Biochemist: The target is a glutaredoxin family protein from Nitrospirota: MITITFYAKDGCWFCDMVEETMNGYQEKYGLEITKIDISTDEDLYDLYRFDIPVLEFEDGTTLHGRIKKQDLLAAISRNMKG

The starting binder is a nanobody, numbered sequentially along its chain: QVQLVESGGGLVQAGDSLRVSCAGSGFFSDLKNLGWFRQAPGKEREFVASITKGGITNYADSVRGRFTISRDNAESMMYLQMNSLKPEDTAVYYCAASRYPSLYYDNEGEYKYWGQGTQVTVSS

Folding the sequences together gives this model.
């Protein structure tokens, strides 16, 4: 079971792409995805608006922007050990 | 709200060690990323070190191997152990925090909560 917090907003192309990719791996790696709409919090929007999608992993590391499949899989693998 | 207060600054000699502390109040356990920044007279504030809630640390090249950041979430404290101090480490040291993971941990704009600073002076 790997927990990922996914920061996004409506109308974000790369957000949709990474969400689709994560959904495709969800059963294989046991992903538990929590999606947060950054437009619901002014401070969060200001912080991330130019960097979405943002993925936060349990080890406190992040991926953002145009997230490559290999980087996503590497982050998943790193968090399977912990 | 979160309040951060630094302590432990002072005057030391080159080669000495010093530990500065940051005490937090409010929602300290909710803070995803903590950091130390410093500002020397006439210079821009610069990144020193950061630590995530999970314990992942990052350091500026100028302090790597000499400084150690740590946090005690139960006691709402963050520390910076500074060893082998040099005159160029003289600065006001600020603790900083964010409720959200930092994408650019060395960018002060990512940190929303700041202390008022503690002076560290290293004489030669």
């Amino acid at each position: 079971m790997i927990t990922i917090t996914f920061y996004a907003k409506d109308g974000c192309w790369f957000c949709d792409m990474v969400e689709e990719t994560m959904n495709g791996y969800q059963e294989k790696y046991g992903l538990e995805i929590t999606k947060i709409d950054i437009s619901t919090d002014e401070d969060l929007y200001d912080l991330y608006r130019f960097d979405i999608p943002v993925l936060e992993f349990e080890d406190g590391t992040t991926l953002h922007g145009r997230i490559k499949k290999q980087d996503l899989l590497a982050a998943i693998s790193r968090n399977m050990k912990g | 709200q979160v309040q951060l207060v630094e302590s432990g600054g002072g005057l030391v000699q080159a080669g000495d060690s010093l530990r500065v502390s940051c005490a937090g109040s409010g929602f300290f356990s909710d803070l995803k990323n903590l950091g130390w920044f410093r500002q020397a007279p006439g210079k821009e504030r610069e990144f020193v070190a950061s630590i995530t809630k999970g314990g992942i640390t990052n350091y500026a090249d100028s302090v790597r191997g000499r400084f150690t950041i740590s946090r005690d979430n139960a006691e709402s404290m963050m520390y910076l152990q500074m060893n082998s101090l040099k005159p160029e480490d003289t600065a006001v040291y600020y603790c900083a925090a964010s409720r959200y993971p930092s994408l650019y941990y060395d960018n002060e704009g990512e940190y929303k909560y700041w202390g008022q600073g503690t002076q560290v002076t290293v004489s030669s």

Structural biologist: All structures and binding outcomes here are computed predictions, with nothing measured in an assay.

Biochemist: The first trial is Ser102→Ile + Leu103→Pro, in the binder's CDR3 loop. Ser102 only grazes the target's Thr62, while Leu103 nestles against its Tyr48, Asp51, Val54, Thr62 and His64. Is predicted binding up, down or flat?

Structural biologist: Down, by a lot. No reliable bound arrangement emerges. Proline may distort the loop and surrender leucine's contacts, though the isoleucine could also contribute. The starting design remains the incumbent, our best so far.

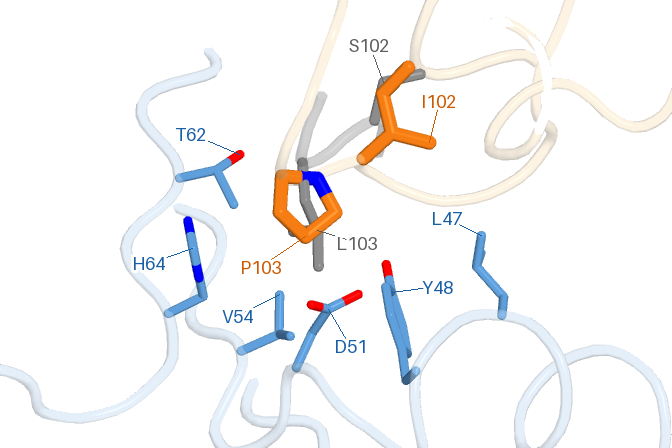
Ser102→Ile + Leu103→Pro near the target's Tyr48, Val54 and His64, with old side chains gray, new ones orange and target residues blue. The close-ups each come from a single predicted structure, whose polar contacts are dashed; a bond that most other predictions lack is treated as absent in the text.

Biochemist: In CDR3, Tyr100 hydrogen-bonds to the target's Asp41 and rests on its Leu44 and Leu47; Glu110 also touches Leu47. Does Tyr100→Ile + Glu110→Phe make the modelled association less stable?

Structural biologist: Yes, far less stable, and the binder cannot be placed with confidence. Both newcomers are hydrophobic, so greasiness alone apparently does not satisfy this leucine patch. We drop the pair.

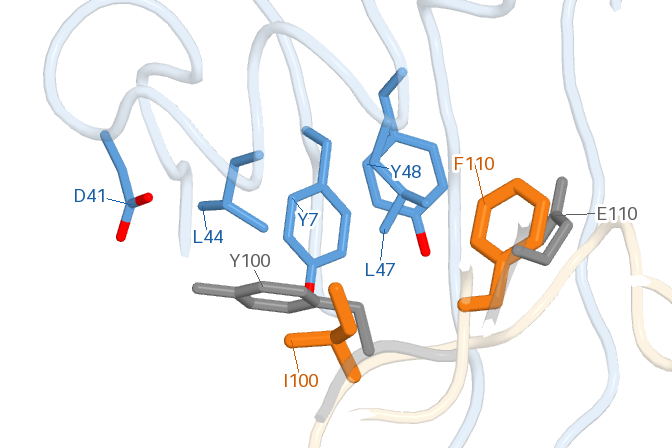
Tyr100→Ile + Glu110→Phe, with the target's Asp41, Leu44 and Leu47.

Biochemist: Would Lys32→Arg + Glu110→Arg make the binder better? Lys32, in CDR1, forms a salt bridge with the target's Glu56, and Glu110 lies against its Leu47.

Structural biologist: Probably, yes, and this becomes the incumbent. Arg32 keeps the bridge and also packs against Glu56. Arg110 still touches Leu47, hydrogen-bonds to its backbone and forms a salt bridge with the target's Asp51. Positive charge plausibly suits this acidic surface, though neither edit can be credited alone. Meanwhile, contact with the target's Gly60 passes from the binder's Thr52 to its Ile56.

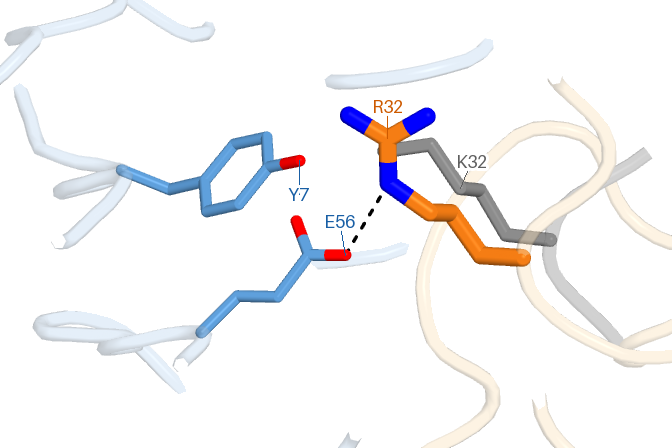
Lys32→Arg, with the target's Tyr7 and Glu56.

Biochemist: Thr52, in CDR2, now only brushes the target's Asp59 and Gly60, and the binder's Ser102 has no lasting contact. Does Thr52→Asn + Ser102→Ala weaken the predicted interaction?

Structural biologist: No, it tightens, and both edits carry forward. Asn52 hydrogen-bonds to the backbone of Gly60, while Ala102 gains no steady partner. An amide reaching exposed backbone is the visible explanation, but alanine might help by shaping the loop.

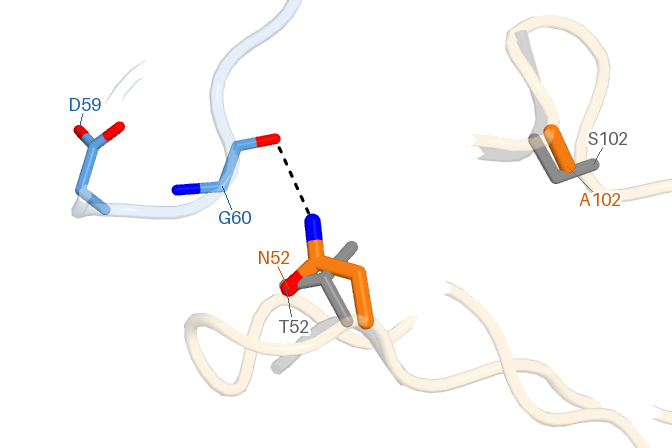
Thr52→Asn + Ser102→Ala, with the target's Asp59 and Gly60.

Biochemist: The binder's Arg32 lies along the target's Glu56 and pairs with its charge. After Arg32→Ser, is computed binding up, down or flat?

Structural biologist: Down. Serine manages a hydrogen bond to Glu56, but the salt bridge and packing disappear. That suggests a long, positive side chain serves better than a short, neutral one. Arginine stays.

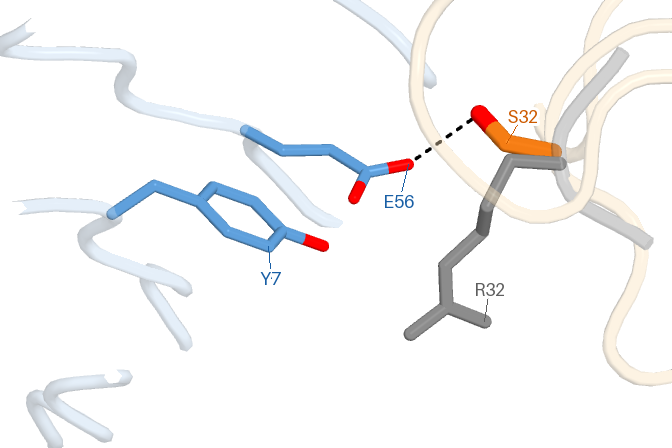
Arg32→Ser, with the target's Tyr7 and Glu56.

Biochemist: In the incumbent, Tyr100 covers the target's Tyr7, Leu44, Leu47 and Tyr48 and bonds to Asp41. Neighbouring Pro101 touches the target's Tyr7, Glu56 and Thr62, and its backbone hydrogen-bonds to Tyr48. Does Tyr100→Asn + Pro101→Thr destabilize the predicted complex?

Structural biologist: Yes, severely, leaving no trustworthy model of the complex. Losing both a broad ring and proline's rigidity probably undoes this stretch of CDR3. Neither edit is kept.

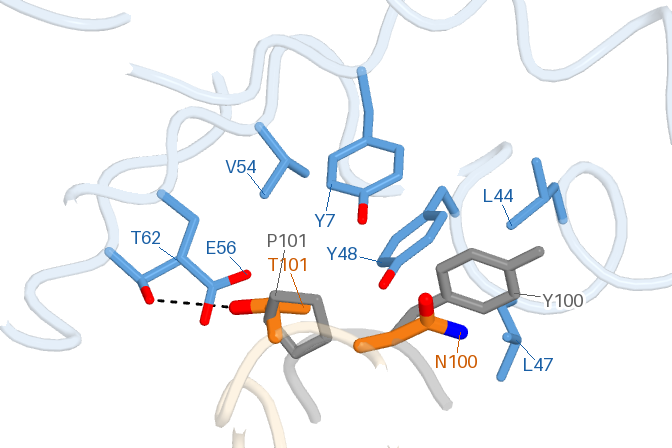
Tyr100→Asn + Pro101→Thr, with the target's Tyr7, Leu44, Tyr48 and Thr62.

Biochemist: Would Arg32→Gly + Tyr100→Ile improve the binder? Arg32 holds the target's Glu56, and Tyr100 spans its leucines and tyrosines.

Structural biologist: Probably not; it looks much worse, with no dependable docking, so the incumbent stands. Glycine cannot form the salt bridge, and isoleucine lacks the ring's reach. Both designs carrying Ile100 fare badly, although each includes another edit.

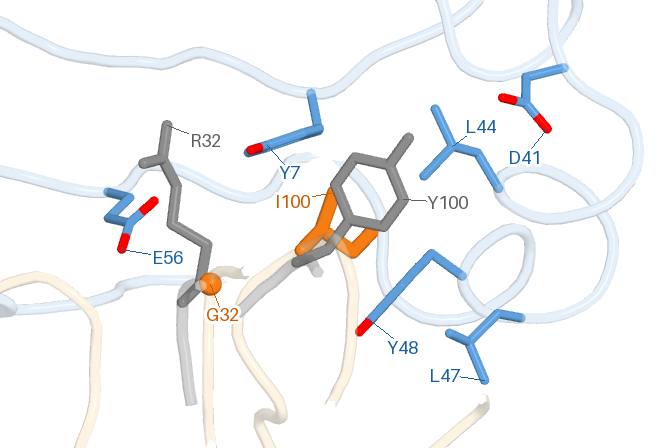
Arg32→Gly + Tyr100→Ile, with the target's Leu44, Leu47 and Glu56.

Biochemist: Asn33, in CDR1, makes no persistent contact with the target. Does Asn33→Glu weaken the modelled interaction?

Structural biologist: No, the interaction tightens, giving a new incumbent. Glu33 has no steady target partner either, and the binder's Pro101 even loses touch with the target's Tyr7. The contacts do not explain this gain.

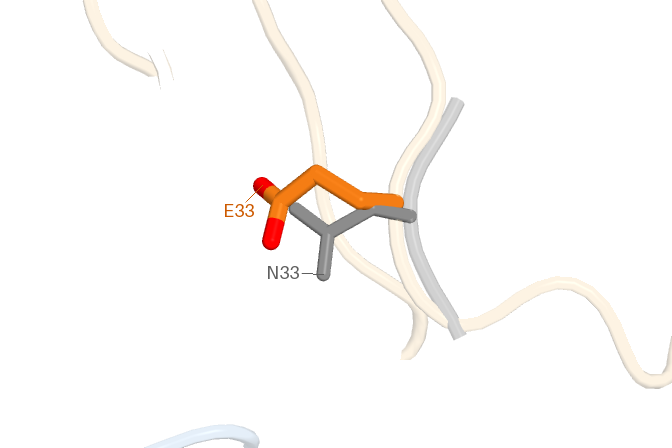
Asn33→Glu, with no target residue close enough to be drawn.

Biochemist: Next is Gly54→Pro + Leu103→Arg. The binder's Gly54, in CDR2, skims the target's Asp59 and Gly60, while Leu103 occupies its site around Tyr48 and Val54. Is predicted binding up, down or flat?

Structural biologist: Sharply down, so we discard both. Pro54 settles against Asp59 and Gly60. Arg103 forms a salt bridge with the target's Asp51 and a hydrogen bond to His64, but abandons Tyr48, Val54 and Thr62. The binder's Tyr104 also slips off His64. New polar bonds may not repay lost nonpolar packing, though proline could strain CDR2 too.

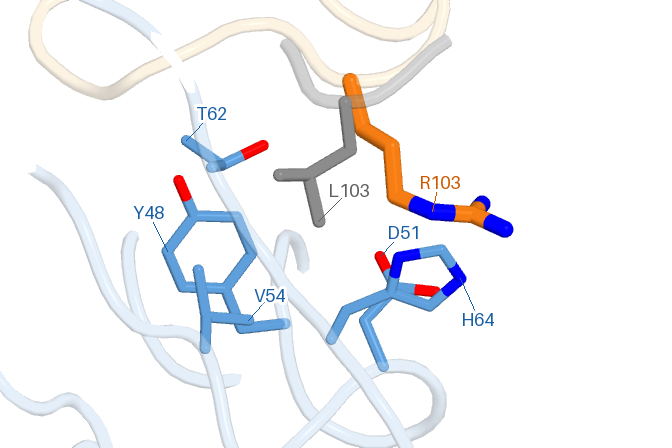
Leu103→Arg, with the target's Tyr48, Asp51, Val54, Thr62 and His64.

Biochemist: The binder's Asn52 hydrogen-bonds to the backbone of the target's Gly60. Does Asn52→Lys make the computed association less stable?

Structural biologist: Yes, it becomes less stable, and asparagine stays. Lysine touches Gly60 without making that bond, and the binder's Tyr104 loses the target's His64. This position seems to value hydrogen-bond geometry over positive charge.

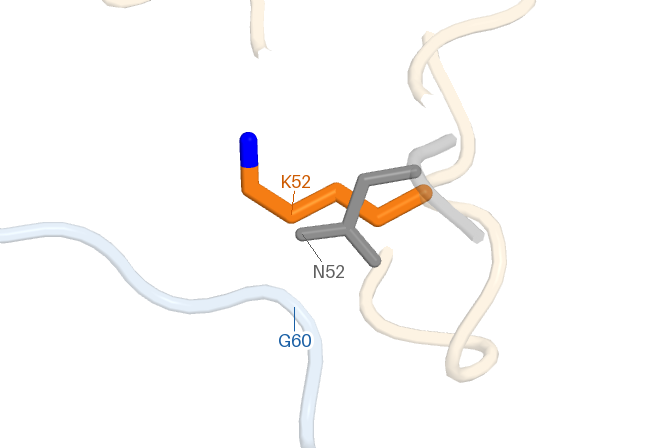
Asn52→Lys, with the target's Gly60.

Biochemist: Would Tyr100→Ser + Leu103→Met give a better binder? The original residues both press on the target's Tyr48, with Tyr100 extending to its Leu44 and Leu103 to its Val54.

Structural biologist: Probably not; it looks far worse and is set aside. The binding position becomes uncertain. Serine removes most of the bulk at 100, a likely cause, so we cannot judge methionine by itself.

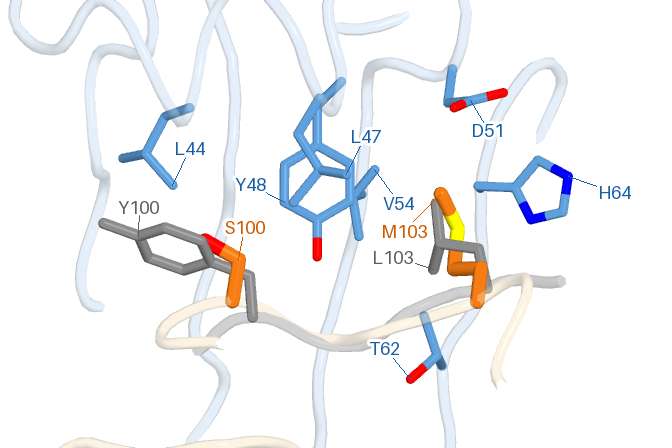
Tyr100→Ser + Leu103→Met, with the target's Leu44, Tyr48 and Val54.

Biochemist: Ile56, in CDR2, only lightly contacts the target's Asp59, Gly60 and Thr61. Does Ile56→Asn weaken the predicted interaction?

Structural biologist: No, it is essentially unaffected, and we keep the incumbent. Asn56 hydrogen-bonds to the backbone of Asp59, while the binder's Tyr104 leaves the target's His64. Those changes may cancel, or a bond at this edge may be worth little.

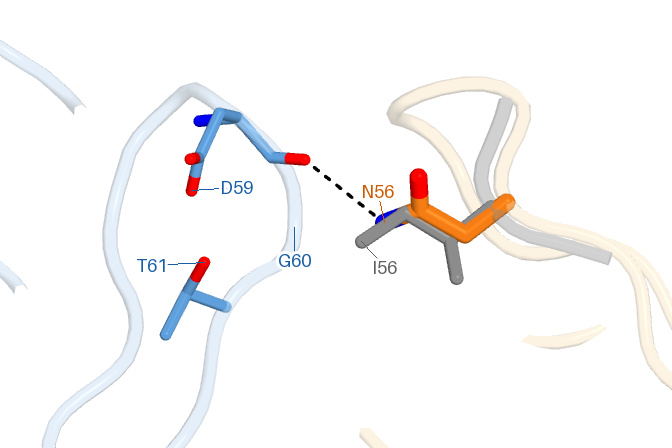
Ile56→Asn, with the target's Asp59, Gly60 and Thr61.

Biochemist: Now Leu103→Ala, where leucine meets the target's Tyr48, Asp51, Val54, Thr62 and His64. Is modelled binding up, down or flat?

Structural biologist: Down, and steeply, so leucine remains. Alanine retains Asp51 and His64, adding a backbone hydrogen bond to the latter, but no longer reaches Tyr48, Val54 or Thr62. Despite some new packing elsewhere, the binder's Arg110 loses its bond to the target's Leu47, and its Lys112 stops packing on the target's Asp43. This single edit suggests that leucine's bulk both fills the site and seats the loop.

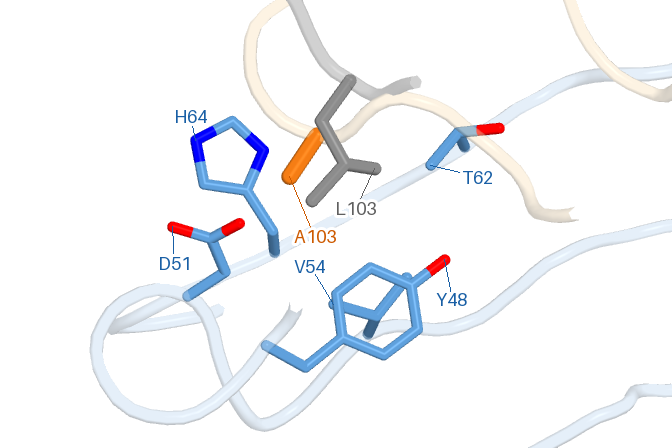
Leu103→Ala, with the target's Tyr48, Asp51, Val54, Thr62 and His64.

Biochemist: The binder's Gly54 sits at the fringe of the target's Asp59 and Gly60, and Tyr100 stretches from its Asp41 across the leucine patch. Does Gly54→Asn + Tyr100→Thr destabilize the predicted association?

Structural biologist: Yes, greatly, and neither is retained. Asn54 stays peripheral. Thr100 touches the target's Tyr7, Leu44 and Tyr48, even hydrogen-bonding to Tyr48, but misses Leu47 and Asp41. Reduced coverage is a plausible cause, though replacing a flexible glycine may also cost something.

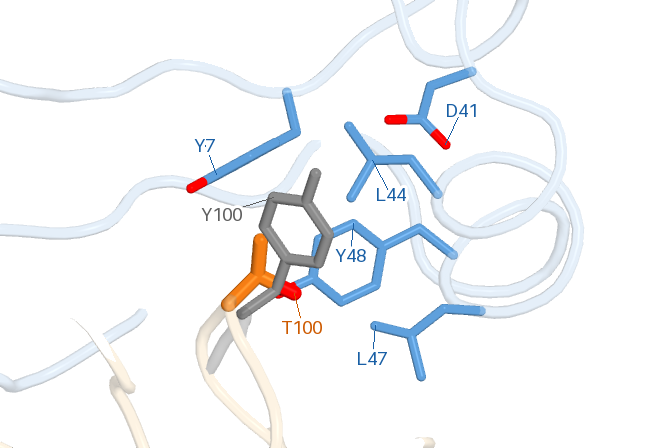
Tyr100→Thr, with the target's Tyr7, Asp41, Leu44, Leu47 and Tyr48.

Biochemist: Would Tyr100→Phe make the binder better? Tyrosine bonds to the target's Asp41 and lies on its Tyr7, Leu44, Leu47 and Tyr48.

Structural biologist: Probably not; it looks unchanged, so tyrosine stays. Phenylalanine preserves all that packing without the hydrogen bond. The binder's Arg99 picks up a salt bridge with Asp41, and its Tyr104 comes away from the target's His64. The ring seems to matter more than the hydroxyl, whose loss Arg99 may offset.

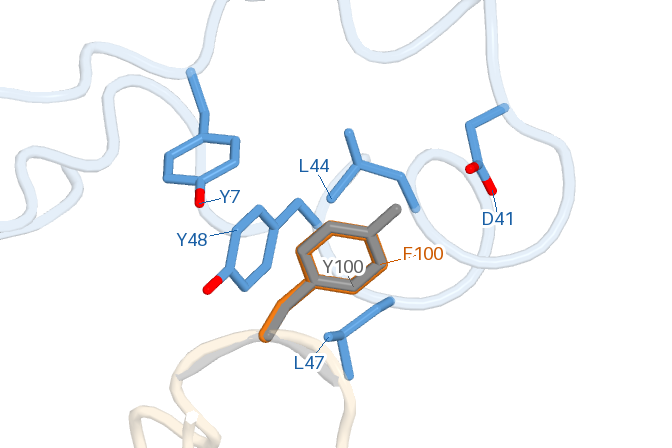
Tyr100→Phe, with the target's Tyr7, Asp41, Leu44, Leu47 and Tyr48.

Biochemist: The binder's Leu103 fills the site around the target's Val54, and Tyr104 leans on its His64. Does Leu103→His + Tyr104→Gln weaken the computed interaction?

Structural biologist: Yes, it weakens it greatly, and the incumbent holds. His103 keeps the target's Tyr48, Asp51 and His64 but loses Val54 and Thr62, while Gln104 finds no stable contact. Arginine and alanine at 103 lose those same two residues, which hints that leucine's shape matters, though Gln104 may share responsibility here.

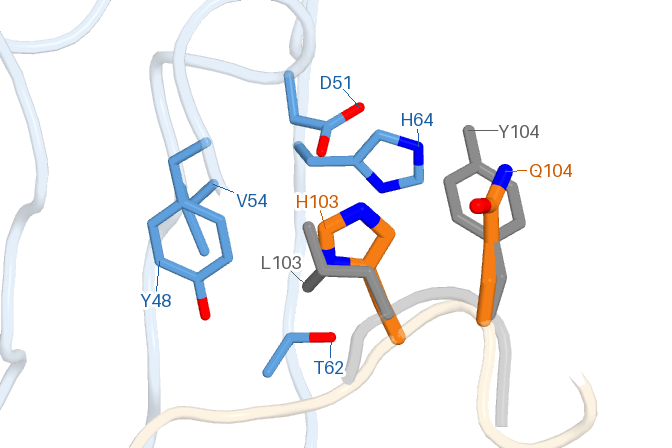
Leu103→His + Tyr104→Gln, with the target's Tyr48, Val54, Thr62 and His64.

Biochemist: In CDR3, Ser98 just brushes the target's Leu47, which Tyr100 covers along with Leu44. After Ser98→Arg + Tyr100→Arg, is predicted binding up, down or flat?

Structural biologist: Far down, without a credible bound structure, so both are dropped. Although the target has acidic residues nearby, these arginines would face largely nonpolar surface and might crowd each other.

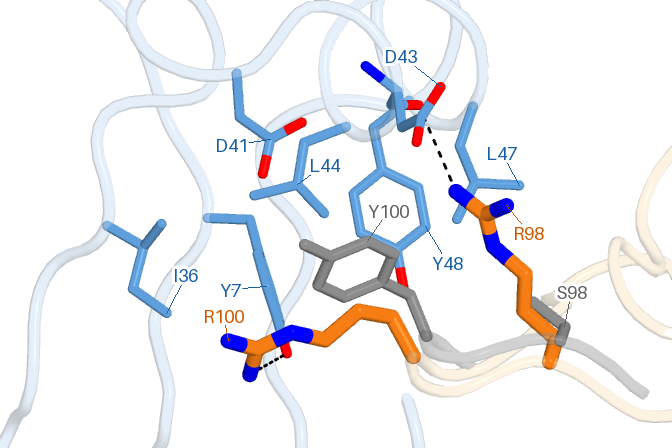
Ser98→Arg + Tyr100→Arg, with the target's Asp41, Asp43, Leu44 and Leu47.

Biochemist: The binder's Tyr100 contacts the target's Tyr7, Asp41, Leu44, Leu47 and Tyr48, and Tyr104 contacts its His64. Does Tyr100→Leu + Tyr104→Phe make the modelled association less stable?

Structural biologist: Yes, much less stable, and we leave both behind. Phe104 still meets His64. Leu100 keeps Tyr7 and both leucines but loses Tyr48 and Asp41, and the binder's Lys112 no longer packs against the target's Asp43. Since phenylalanine at 100 manages without Asp41, the missing ring is my main suspect, although the edits are not separated.

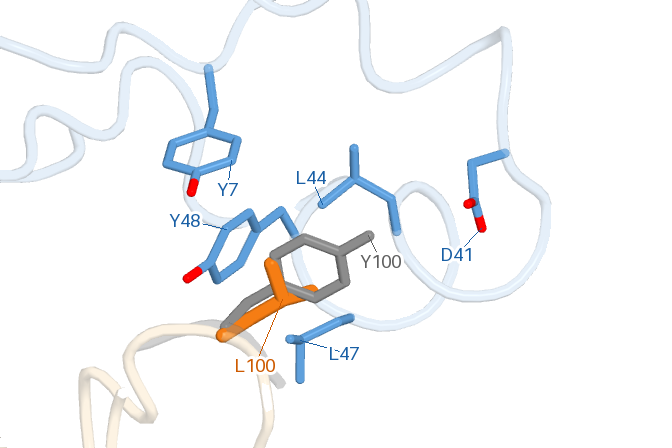
Tyr100→Leu, with the target's Tyr7, Asp41, Leu44, Leu47 and Tyr48.

Biochemist: Which design is best overall?

Structural biologist: The one carrying Lys32→Arg + Asn33→Glu + Thr52→Asn + Ser102→Ala + Glu110→Arg. It is predicted to bind far better than the start, with a confidently modelled interface. Its sequence is: QVQLVESGGGLVQAGDSLRVSCAGSGFFSDLRELGWFRQAPGKEREFVASINKGGITNYADSVRGRFTISRDNAESMMYLQMNSLKPEDTAVYYCAASRYPALYYDNEGRYKYWGQGTQVTVSS

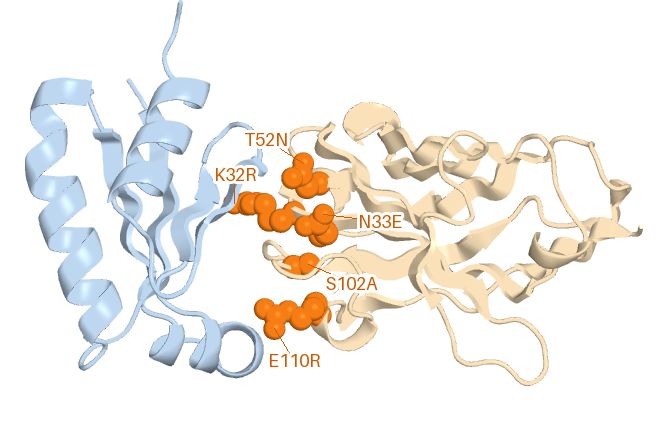
The whole final complex, with the target pale blue, the binder pale orange and side chains that differ from the start as orange spheres.

Biochemist: What does this target want from a binder?

Structural biologist: The predictions favor a nonpolar CDR3 core with polar contacts around it. Binder position 100 suits an aromatic ring, tyrosine or phenylalanine, over the target's Tyr7, Leu44, Leu47 and Tyr48. Position 103 suits leucine, reaching the target's Tyr48, Val54 and Thr62. Between them, the best design retains Pro101, whose backbone bonds to Tyr48, and beside them Tyr104 rests on the target's His64.

Around that core, the models favor positive side chains facing acids: the binder's Arg32, Arg110 and Lys112 pair with the target's Glu56, Asp51 and Asp43, respectively. They also favor asparagine at 52 for the target's Gly60 backbone, and glutamate at 33 for reasons the contacts leave open.

They argue against shrinking Leu103, shortening Arg32 or putting lysine at 52. Designs with a nonaromatic residue at 100, or a polar one at 103, all fare badly too, though always alongside another edit. A new hydrogen bond or salt bridge does not appear to compensate for lost core packing.